Designing a minibinder against a Paenibacillaceae DNA primase

The target was DNA primase from Paenibacillaceae, possibly a single domain of it.

Target sequence: MSIYIVVEGKNDRIKLRRLLSSEITILCTFGTLNAVKLECLRDRIHDDEVFLFMDNDSSGKKIRGVLRDAFPDAQHLYTRRGYAGVEGTPDEYLIAQLEKAALDEFIIY

Starting minibinder: MLSRIEIIKAKAENLAGLVDESGIPEAFMNDYADILVEAAELEPSEEVDDLIMELLDQMQKYFPESMVEEIVRKAKEKLERLKRRR

In silico complex, binder last:
């Protein structure tokens, strides 16, 4: 079984990479998701376990909505509204979200 | 020496220039499909995942979404044929 986390950009991935073992694959959407990019993600992930860690803003809500439809069993992770996306979220907060998602065995403390 | 990812990026940039100069993007759909095949044949990695997403975004600057969908379909067909040859 493979485990995927989907984020918006490279800086978000860099932030999470420091907190997670290499067993977790972190994929970037790079802005707007359209049909072709979504199909690419579906082909890459298939039926494996996926976690959606998008920014808590209007752009992130749109991307999350598209991803929810494509991955109805996906688990959702959130940042706090006051933080500047995943990239701008303190490590402590990110770790707590990852633990709530039962990803604690993959966290690098 | 350029990495394989850098070579693919350079091919895509050169192709985008040709599309721009010709004004006939339809003529280059198979060439873009070949570039996607080259990327998909690389050893899986987060860098290759990023490359594929970046290529799709680049194509959408020059092609309507329906043409990008056709390019992706062509690439998948080519990959299936390559698998059968091995």
């Amino acid at each position: 079984m493979s485990i995927y986390i989907v984020v918006e950009g490279k800086n978000d991935r860099i932030k999470l990479r420091r907190l997670l073992s290499s067993e977790i694959t972190i994929l970037c959407t790079f802005g707007t998701l359209n049909a072709v990019k979504l199909e690419c993600l579906r082909d890459r992930i298939h039926d494996d376990e996926v976690f959606l860690f998008m920014d808590n803003d209007s752009s992130g809500k749109k991307i999350r909505g598209v991803l929810r439809d494509a991955f109805p069993d996906a688990q959702h992770l959130y940042t706090r509204r006051g933080y500047a996306g995943v990239e701008g979220t303190p490590d402590e907060y990110l770790i707590a979200q990852l633990e709530k998602a039962a990803l604690d065995e993959f966290i690098i403390y | 020496m350029l990495s394989r990812i850098e070579i693919i990026k350079a091919k895509a940039e050169n192709l985008a220039g040709l599309v721009d100069e010709s004004g006939i993007p339809e003529a280059f759909m198979n060439d873009y499909a070949d570039i996607l095949v080259e990327a998909a044949e690389l050893e899986p990695s987060e860098e290759v995942d990023d490359l594929i997403m970046e290529l799709l975004d680049q194509m959408q600057k020059y092609f309507p979404e329906s043409m990008v969908e056709e390019i992706v379909r062509k690439a998948k067909e080519k990959l299936e044929r390559l698998k059968r040859r091995r």

All structures and effects on binding described here came from computational prediction, not from experiment.

The Met53Glu mutant was compared with the starting design, and its predicted binding was far worse. Met53, on the binder's third helix, had nestled among the target's Phe30, Lys37, Cys40 and Leu41. With glutamate there, no reliable complex emerged. Burying a charge in this largely nonpolar patch was probably too costly, even with a lysine nearby.

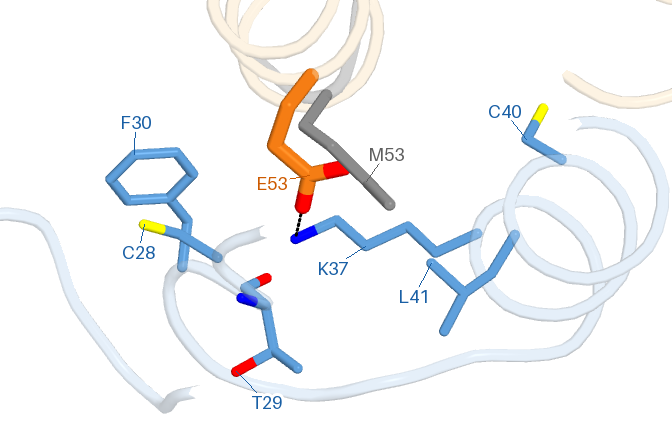
Met53Glu near target Phe30, Lys37, Cys40 and Leu41, with the old side chain gray, the new one orange and target residues blue. Dashes in these pictures mark polar contacts in a single prediction; only those that persist from model to model count as bonds in the text.

When the binder carried Asp50Glu/Met53Asn/Gln60Val, it was expected to bind far less strongly, and it could not be placed with confidence. All these positions lay on helix 3, where Asp50 had paired with target Arg13 and Gln60 had hydrogen-bonded to target Asn34. A short, polar replacement for Met53 was a plausible culprit, but the substitutions were not separated.

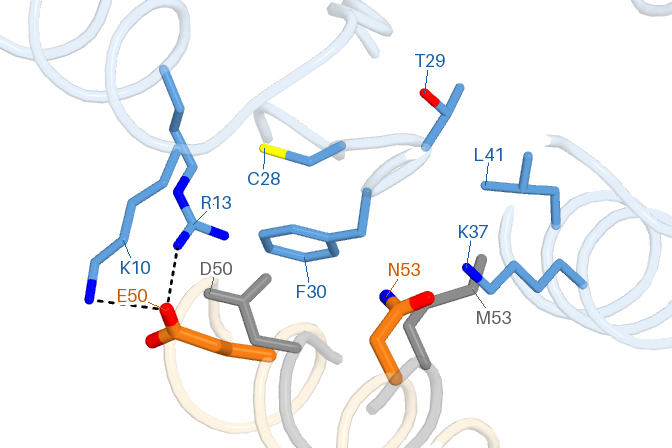
Met53Asn and Asp50Glu near target Arg13, Phe30, Lys37 and Leu41.

The binder with Asp49Leu underperformed the starting design in the prediction. Asp49, also on helix 3, had rested against target Leu27 and formed a salt bridge with Arg44. Leucine kept the Leu27 contact and reached Cys40, but could not pair with the arginine. The link from binder Lys76 to target Asp43 disappeared too. The new nonpolar contact apparently did not repay the lost charge pairing.

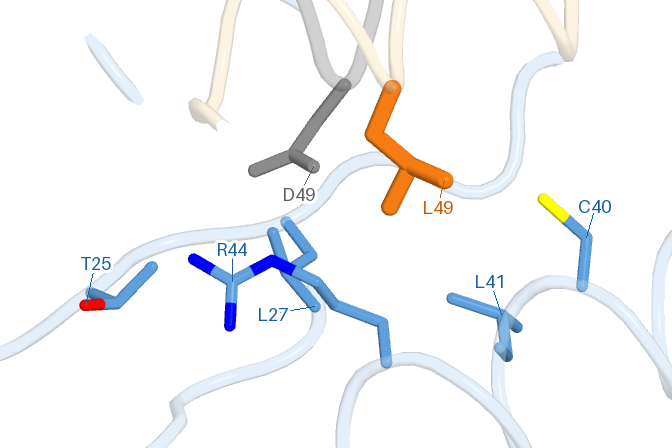
Asp49Leu near target Leu27, Cys40 and Arg44.

The Met53Tyr/Gln60Ile/Glu69Leu mutant was judged a far worse binder in the model. Tyr53 lay against the target's Thr29, Phe30 and Lys37 and hydrogen-bonded to the Lys37 backbone, but lost Cys40 and Leu41. Ile60 only grazed target Asn34, while Leu69, on helix 4, kept the contact with target Val36. A rigid ring may have fitted less well than flexible methionine, though the other substitutions could have contributed.

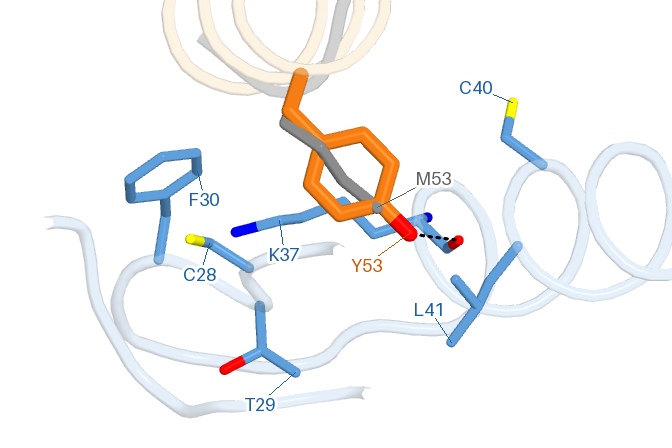
Met53Tyr near target Thr29, Phe30, Lys37, Cys40 and Leu41.

With Glu54Leu/Asp57Asn/Glu65Val, the binder was expected to bind more strongly, and this became the current lead. On helix 3, position 54 traded a salt bridge with target Lys10 for leucine packing on Phe30. Position 57 traded a salt bridge with target Lys37 for hydrogen bonds to that residue and the Phe30 backbone. On helix 4, Val65 gave up a hydrogen bond to the target's Ala35 backbone. A closer fit around Phe30 may have outweighed these losses, but no substitution could be credited alone.

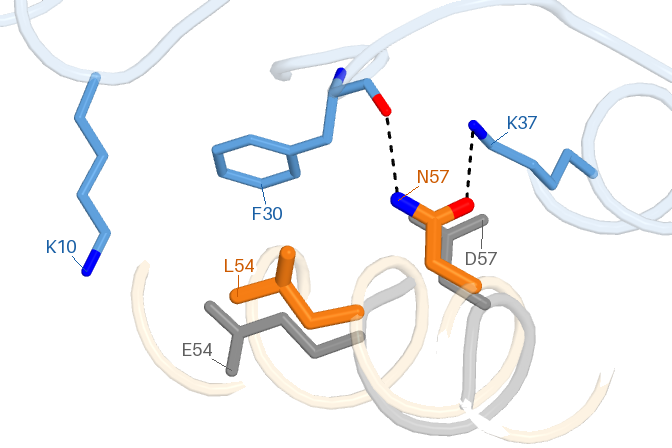
Asp57Asn and Glu54Leu near target Lys10, Phe30 and Lys37.

The binder with Val72Pro was predicted to fall short of the current lead. Valine had only brushed target Val36, whereas proline packed against it, so the contacts did not explain the result. Proline lacks a backbone amide hydrogen and may have strained helix 4.

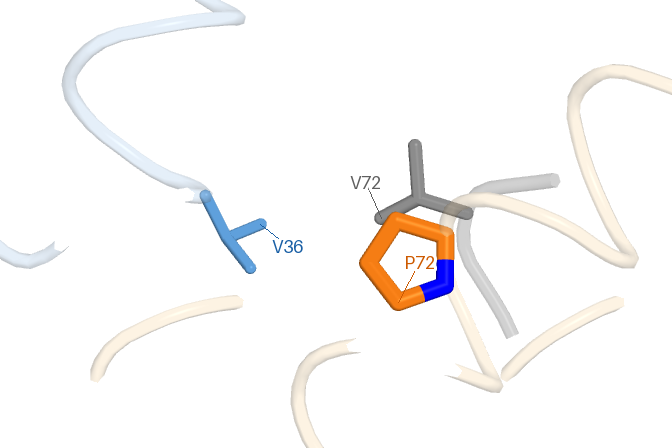
Val72Pro near target Val36.

The Ser22Asp/Met53Asp/Asn57Asp mutant had far worse computed binding than the current lead, and no dependable binding arrangement. Ser22, on helix 1, had made no lasting target contact, and Asp57 restored a starting residue. Suspicion therefore fell mainly on the charge at position 53, consistent with Met53Glu.

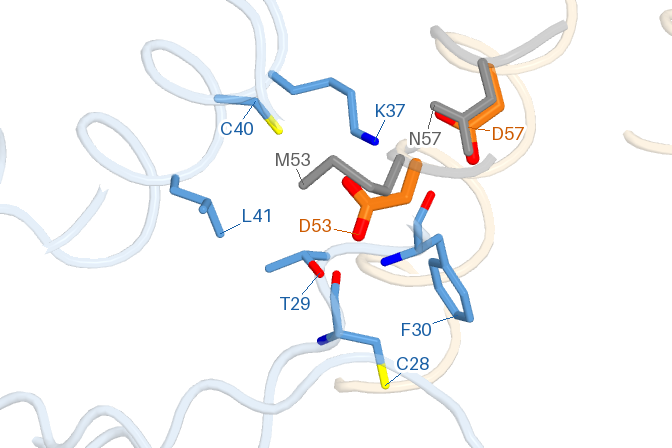
Met53Asp and Asn57Asp, overlaid on the earlier design's pose, near target Phe30, Lys37, Cys40 and Leu41.

When Val68Ala was introduced, predicted binding grew stronger, and the mutant became the current lead. Alanine still packed on target Val36, and binder Val72, one turn along helix 4, now did so as well. The smaller side chain may have let the helix settle more comfortably against the target.

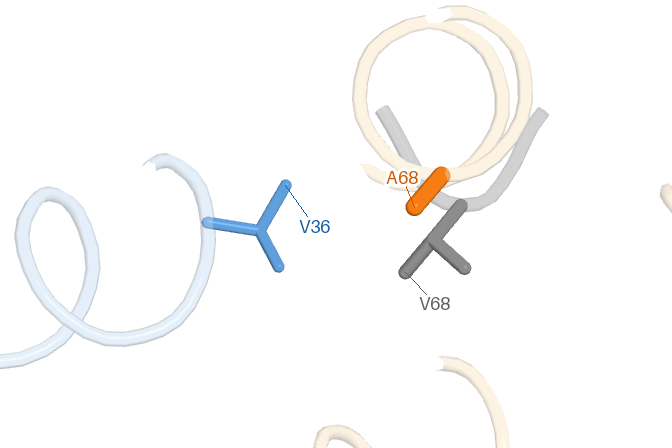
Val68Ala near target Val36.

The binder with Glu46Val/Asp50Val/Leu56Met trailed the current lead by a wide predicted margin and found no convincing position on the target. On helix 3, Glu46 had formed salt bridges with target Arg13 and Arg17 and hydrogen-bonded to the Ile26 backbone, while Asp50 had also paired with Arg13. Valines could do none of this, a likely cause. Leu56 had lain against target Val36, Lys37 and Cys40, and the effect of replacing it remained unknown.

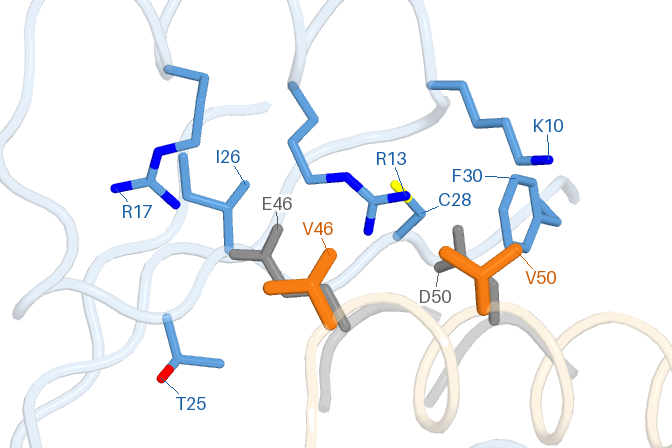
Glu46Val and Asp50Val, overlaid on the earlier design's pose, near target Arg13, Arg17, Ile26 and Phe30.

The Lys76Ala mutant was judged worse than the current lead in modelled binding. From helix 4, lysine had formed salt bridges with Glu39 and Asp43 on a target helix. Alanine made no lasting contact, which suggested that this acidic patch rewarded a long, positive side chain.

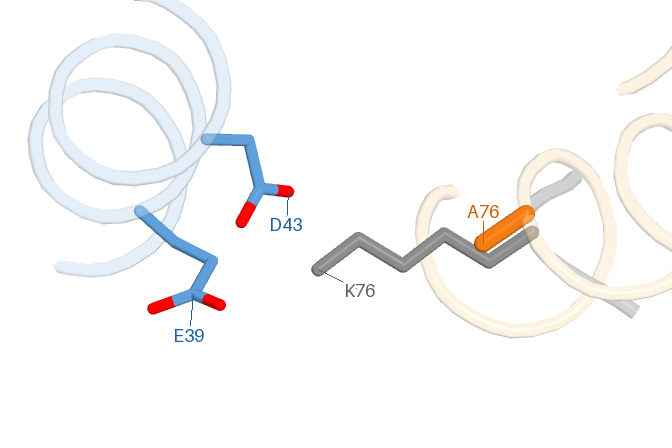
Lys76Ala near target Glu39 and Asp43.

With Glu46Tyr/Leu54Ser/Ala68Thr, the binder was expected to bind far less strongly. Tyr46 hydrogen-bonded to target Arg17 and the Ile26 backbone, but had no charge for salt bridges. Ser54 lost target Phe30. Thr68 still met target Val36, but binder Glu69 and Val72 no longer did. Each of the affected regions could have shared in the decline.

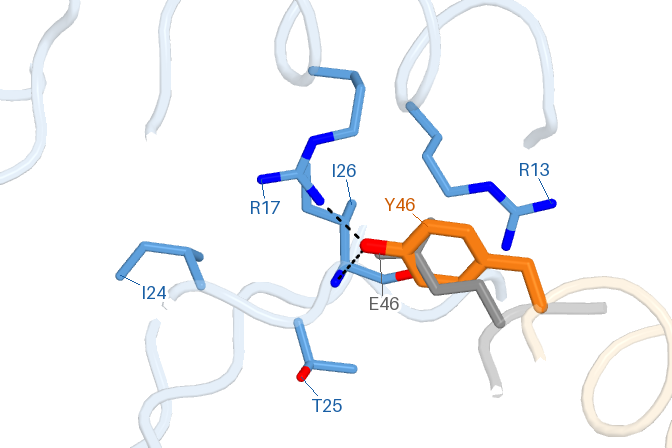
Glu46Tyr near target Arg13, Arg17 and Ile26.

The binder with Val72Leu roughly matched the current lead in the prediction and was not carried forward. Leucine reached beyond target Val36 to Glu39 and Cys40, while binder Met53 lost Cys40 and picked up Thr29. The larger side chain seemed to redistribute the packing without improving it.

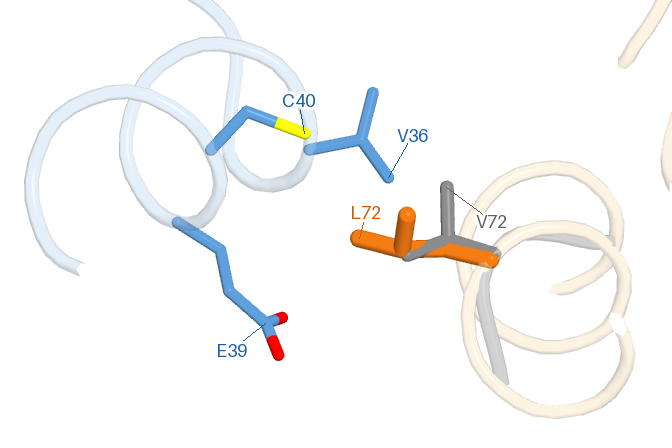
Val72Leu near target Val36, Glu39 and Cys40.

The Met1Gly/Ala27Lys/Gln60Asn mutant was predicted to bind better and became the current lead. Position 1, at the chain's tip, and position 27, on helix 2, made no stable target contact before or after. Gln60 had by then only skimmed the target's Thr32, Asn34 and Lys37, whereas the shorter Asn60 hydrogen-bonded to Asn34. That bond was a plausible explanation, although indirect effects of the other substitutions could not be excluded.

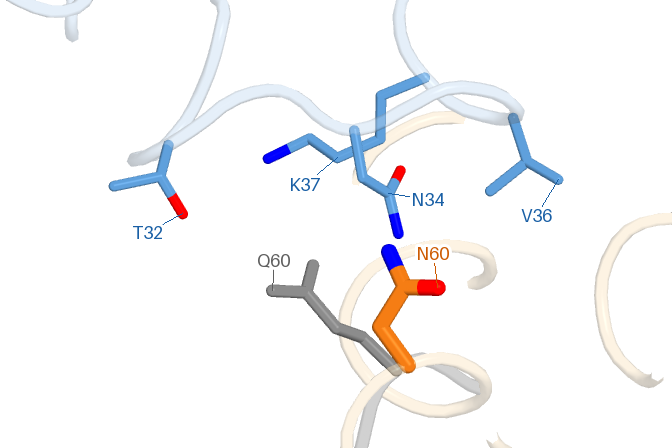
Gln60Asn near target Thr32, Asn34 and Lys37.

When Glu69Ile was made, the binder was expected to bind less strongly. Glutamate had packed on target Val36, presumably through its methylene groups, but isoleucine made only glancing contact. Binder Ala68 also lost Val36, while binder Met59 gained it. Helix 4 may have shifted, and greater hydrophobicity did not bring closer packing.

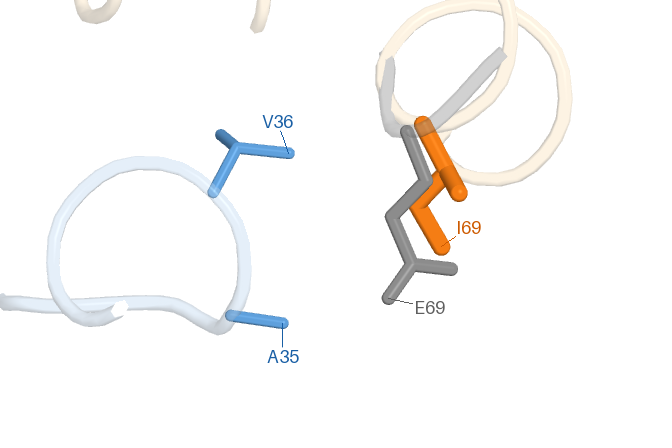
Glu69Ile near target Ala35 and Val36.

The binder with Glu46Gln/Asp50Ser/Val65Pro fell far behind the current lead in the model, which gave no trustworthy complex. Glutamine and serine were polar, but lacked the charges that had paired with target Arg13 and Arg17. Val65 had hardly touched the target, yet proline could have disturbed helix 4, so neutralization was not the only possible cause.

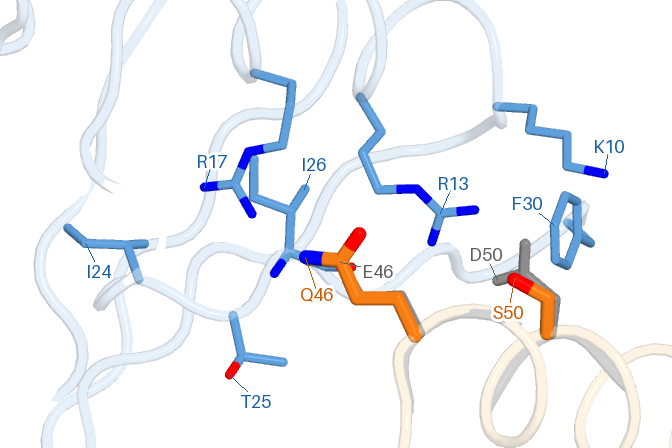
Glu46Gln and Asp50Ser, overlaid on the earlier design's pose, near target Arg13, Arg17, Ile26 and Phe30.

The Ile52Val/Leu54Gln/Glu69Tyr mutant was judged far worse in computed binding. On helix 3, Val52 lost a faint contact with target Cys40, while Gln54 stayed on Phe30. Tyr69 packed on target Ala35 and Val36. Elsewhere, binder Asp49, Met53 and Ala68 stopped packing on target Arg44, Cys40 and Val36, respectively. These scattered losses suggested a poorer overall fit that could not be assigned to one substitution.

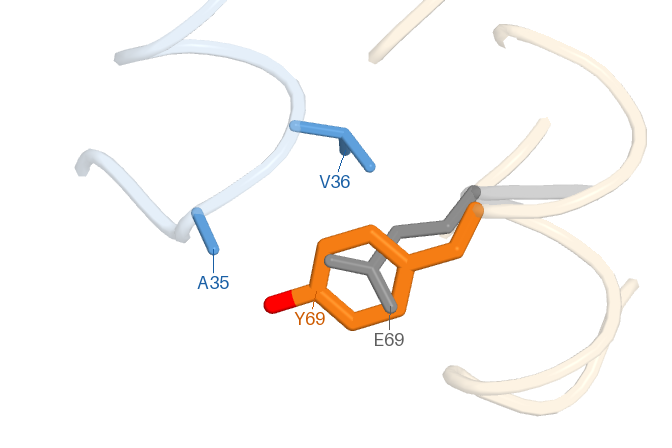
Glu69Tyr near target Ala35 and Val36.

With Met53Arg/Leu54Asn/Val65Tyr, the binder was expected to bind far less strongly, and its placement was unresolved. Arginine brought a positive charge to the nonpolar patch beside target Lys37, and asparagine replaced the leucine covering target Phe30. Either could have been damaging, and the role of the bulky Tyr65 was unknown.

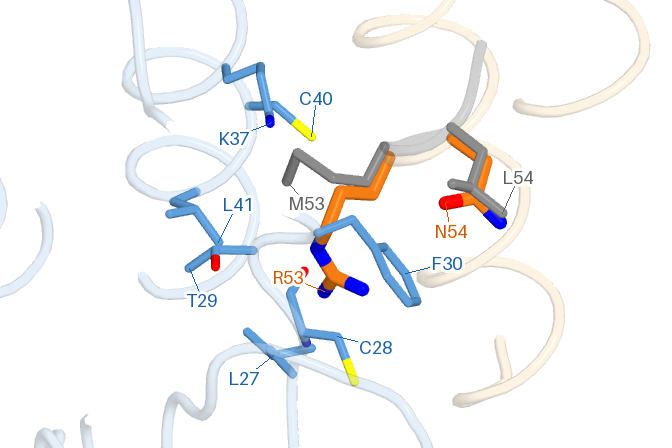
Met53Arg and Leu54Asn, overlaid on the earlier design's pose, near target Phe30, Lys37, Cys40 and Leu41.

The best design overall carried Met1Gly/Ala27Lys/Glu54Leu/Asp57Asn/Gln60Asn/Glu65Val/Val68Ala. It was predicted to bind far better than the starting design, with a confidently modelled interface.

Final minibinder: GLSRIEIIKAKAENLAGLVDESGIPEKFMNDYADILVEAAELEPSEEVDDLIMLLLNQMNKYFPVSMAEEIVRKAKEKLERLKRRR

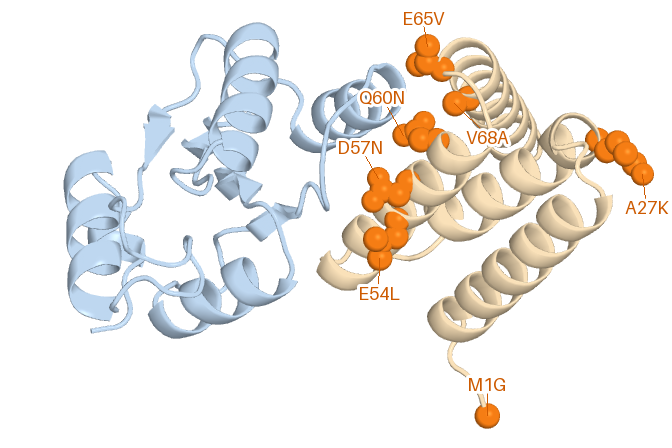
The whole final complex, with the target pale blue, the binder pale orange and side chains that differ from the start shown as orange spheres.

The predictions favored a nonpolar center on binder helix 3, with Met53 among the target's Phe30, Lys37, Cys40 and Leu41, flanked by Leu54 and Leu56. Around it, they favored complementary charges: binder Glu46 and Asp50 facing target Arg13 and Arg17, binder Asp49 facing Arg44, and binder Lys76 facing Glu39 and Asp43. Short amides at binder positions 57 and 60 supplied hydrogen bonds to the target's Phe30 backbone, Lys37 and Asn34. Against target Val36, helix 4 did best with a small alanine at 68, glutamate at 69, and valine or leucine at 72. Single substitutions supported the choices at 49, 53, 68, 69, 72 and 76, while the others rested on combined changes.

The predictions disfavored replacing Met53, since every mutant with a charged, polar or aromatic residue there fared far worse. They also argued against removing the charges at 46, 49, 50 or 76, putting proline at 72, or making position 69 more hydrophobic.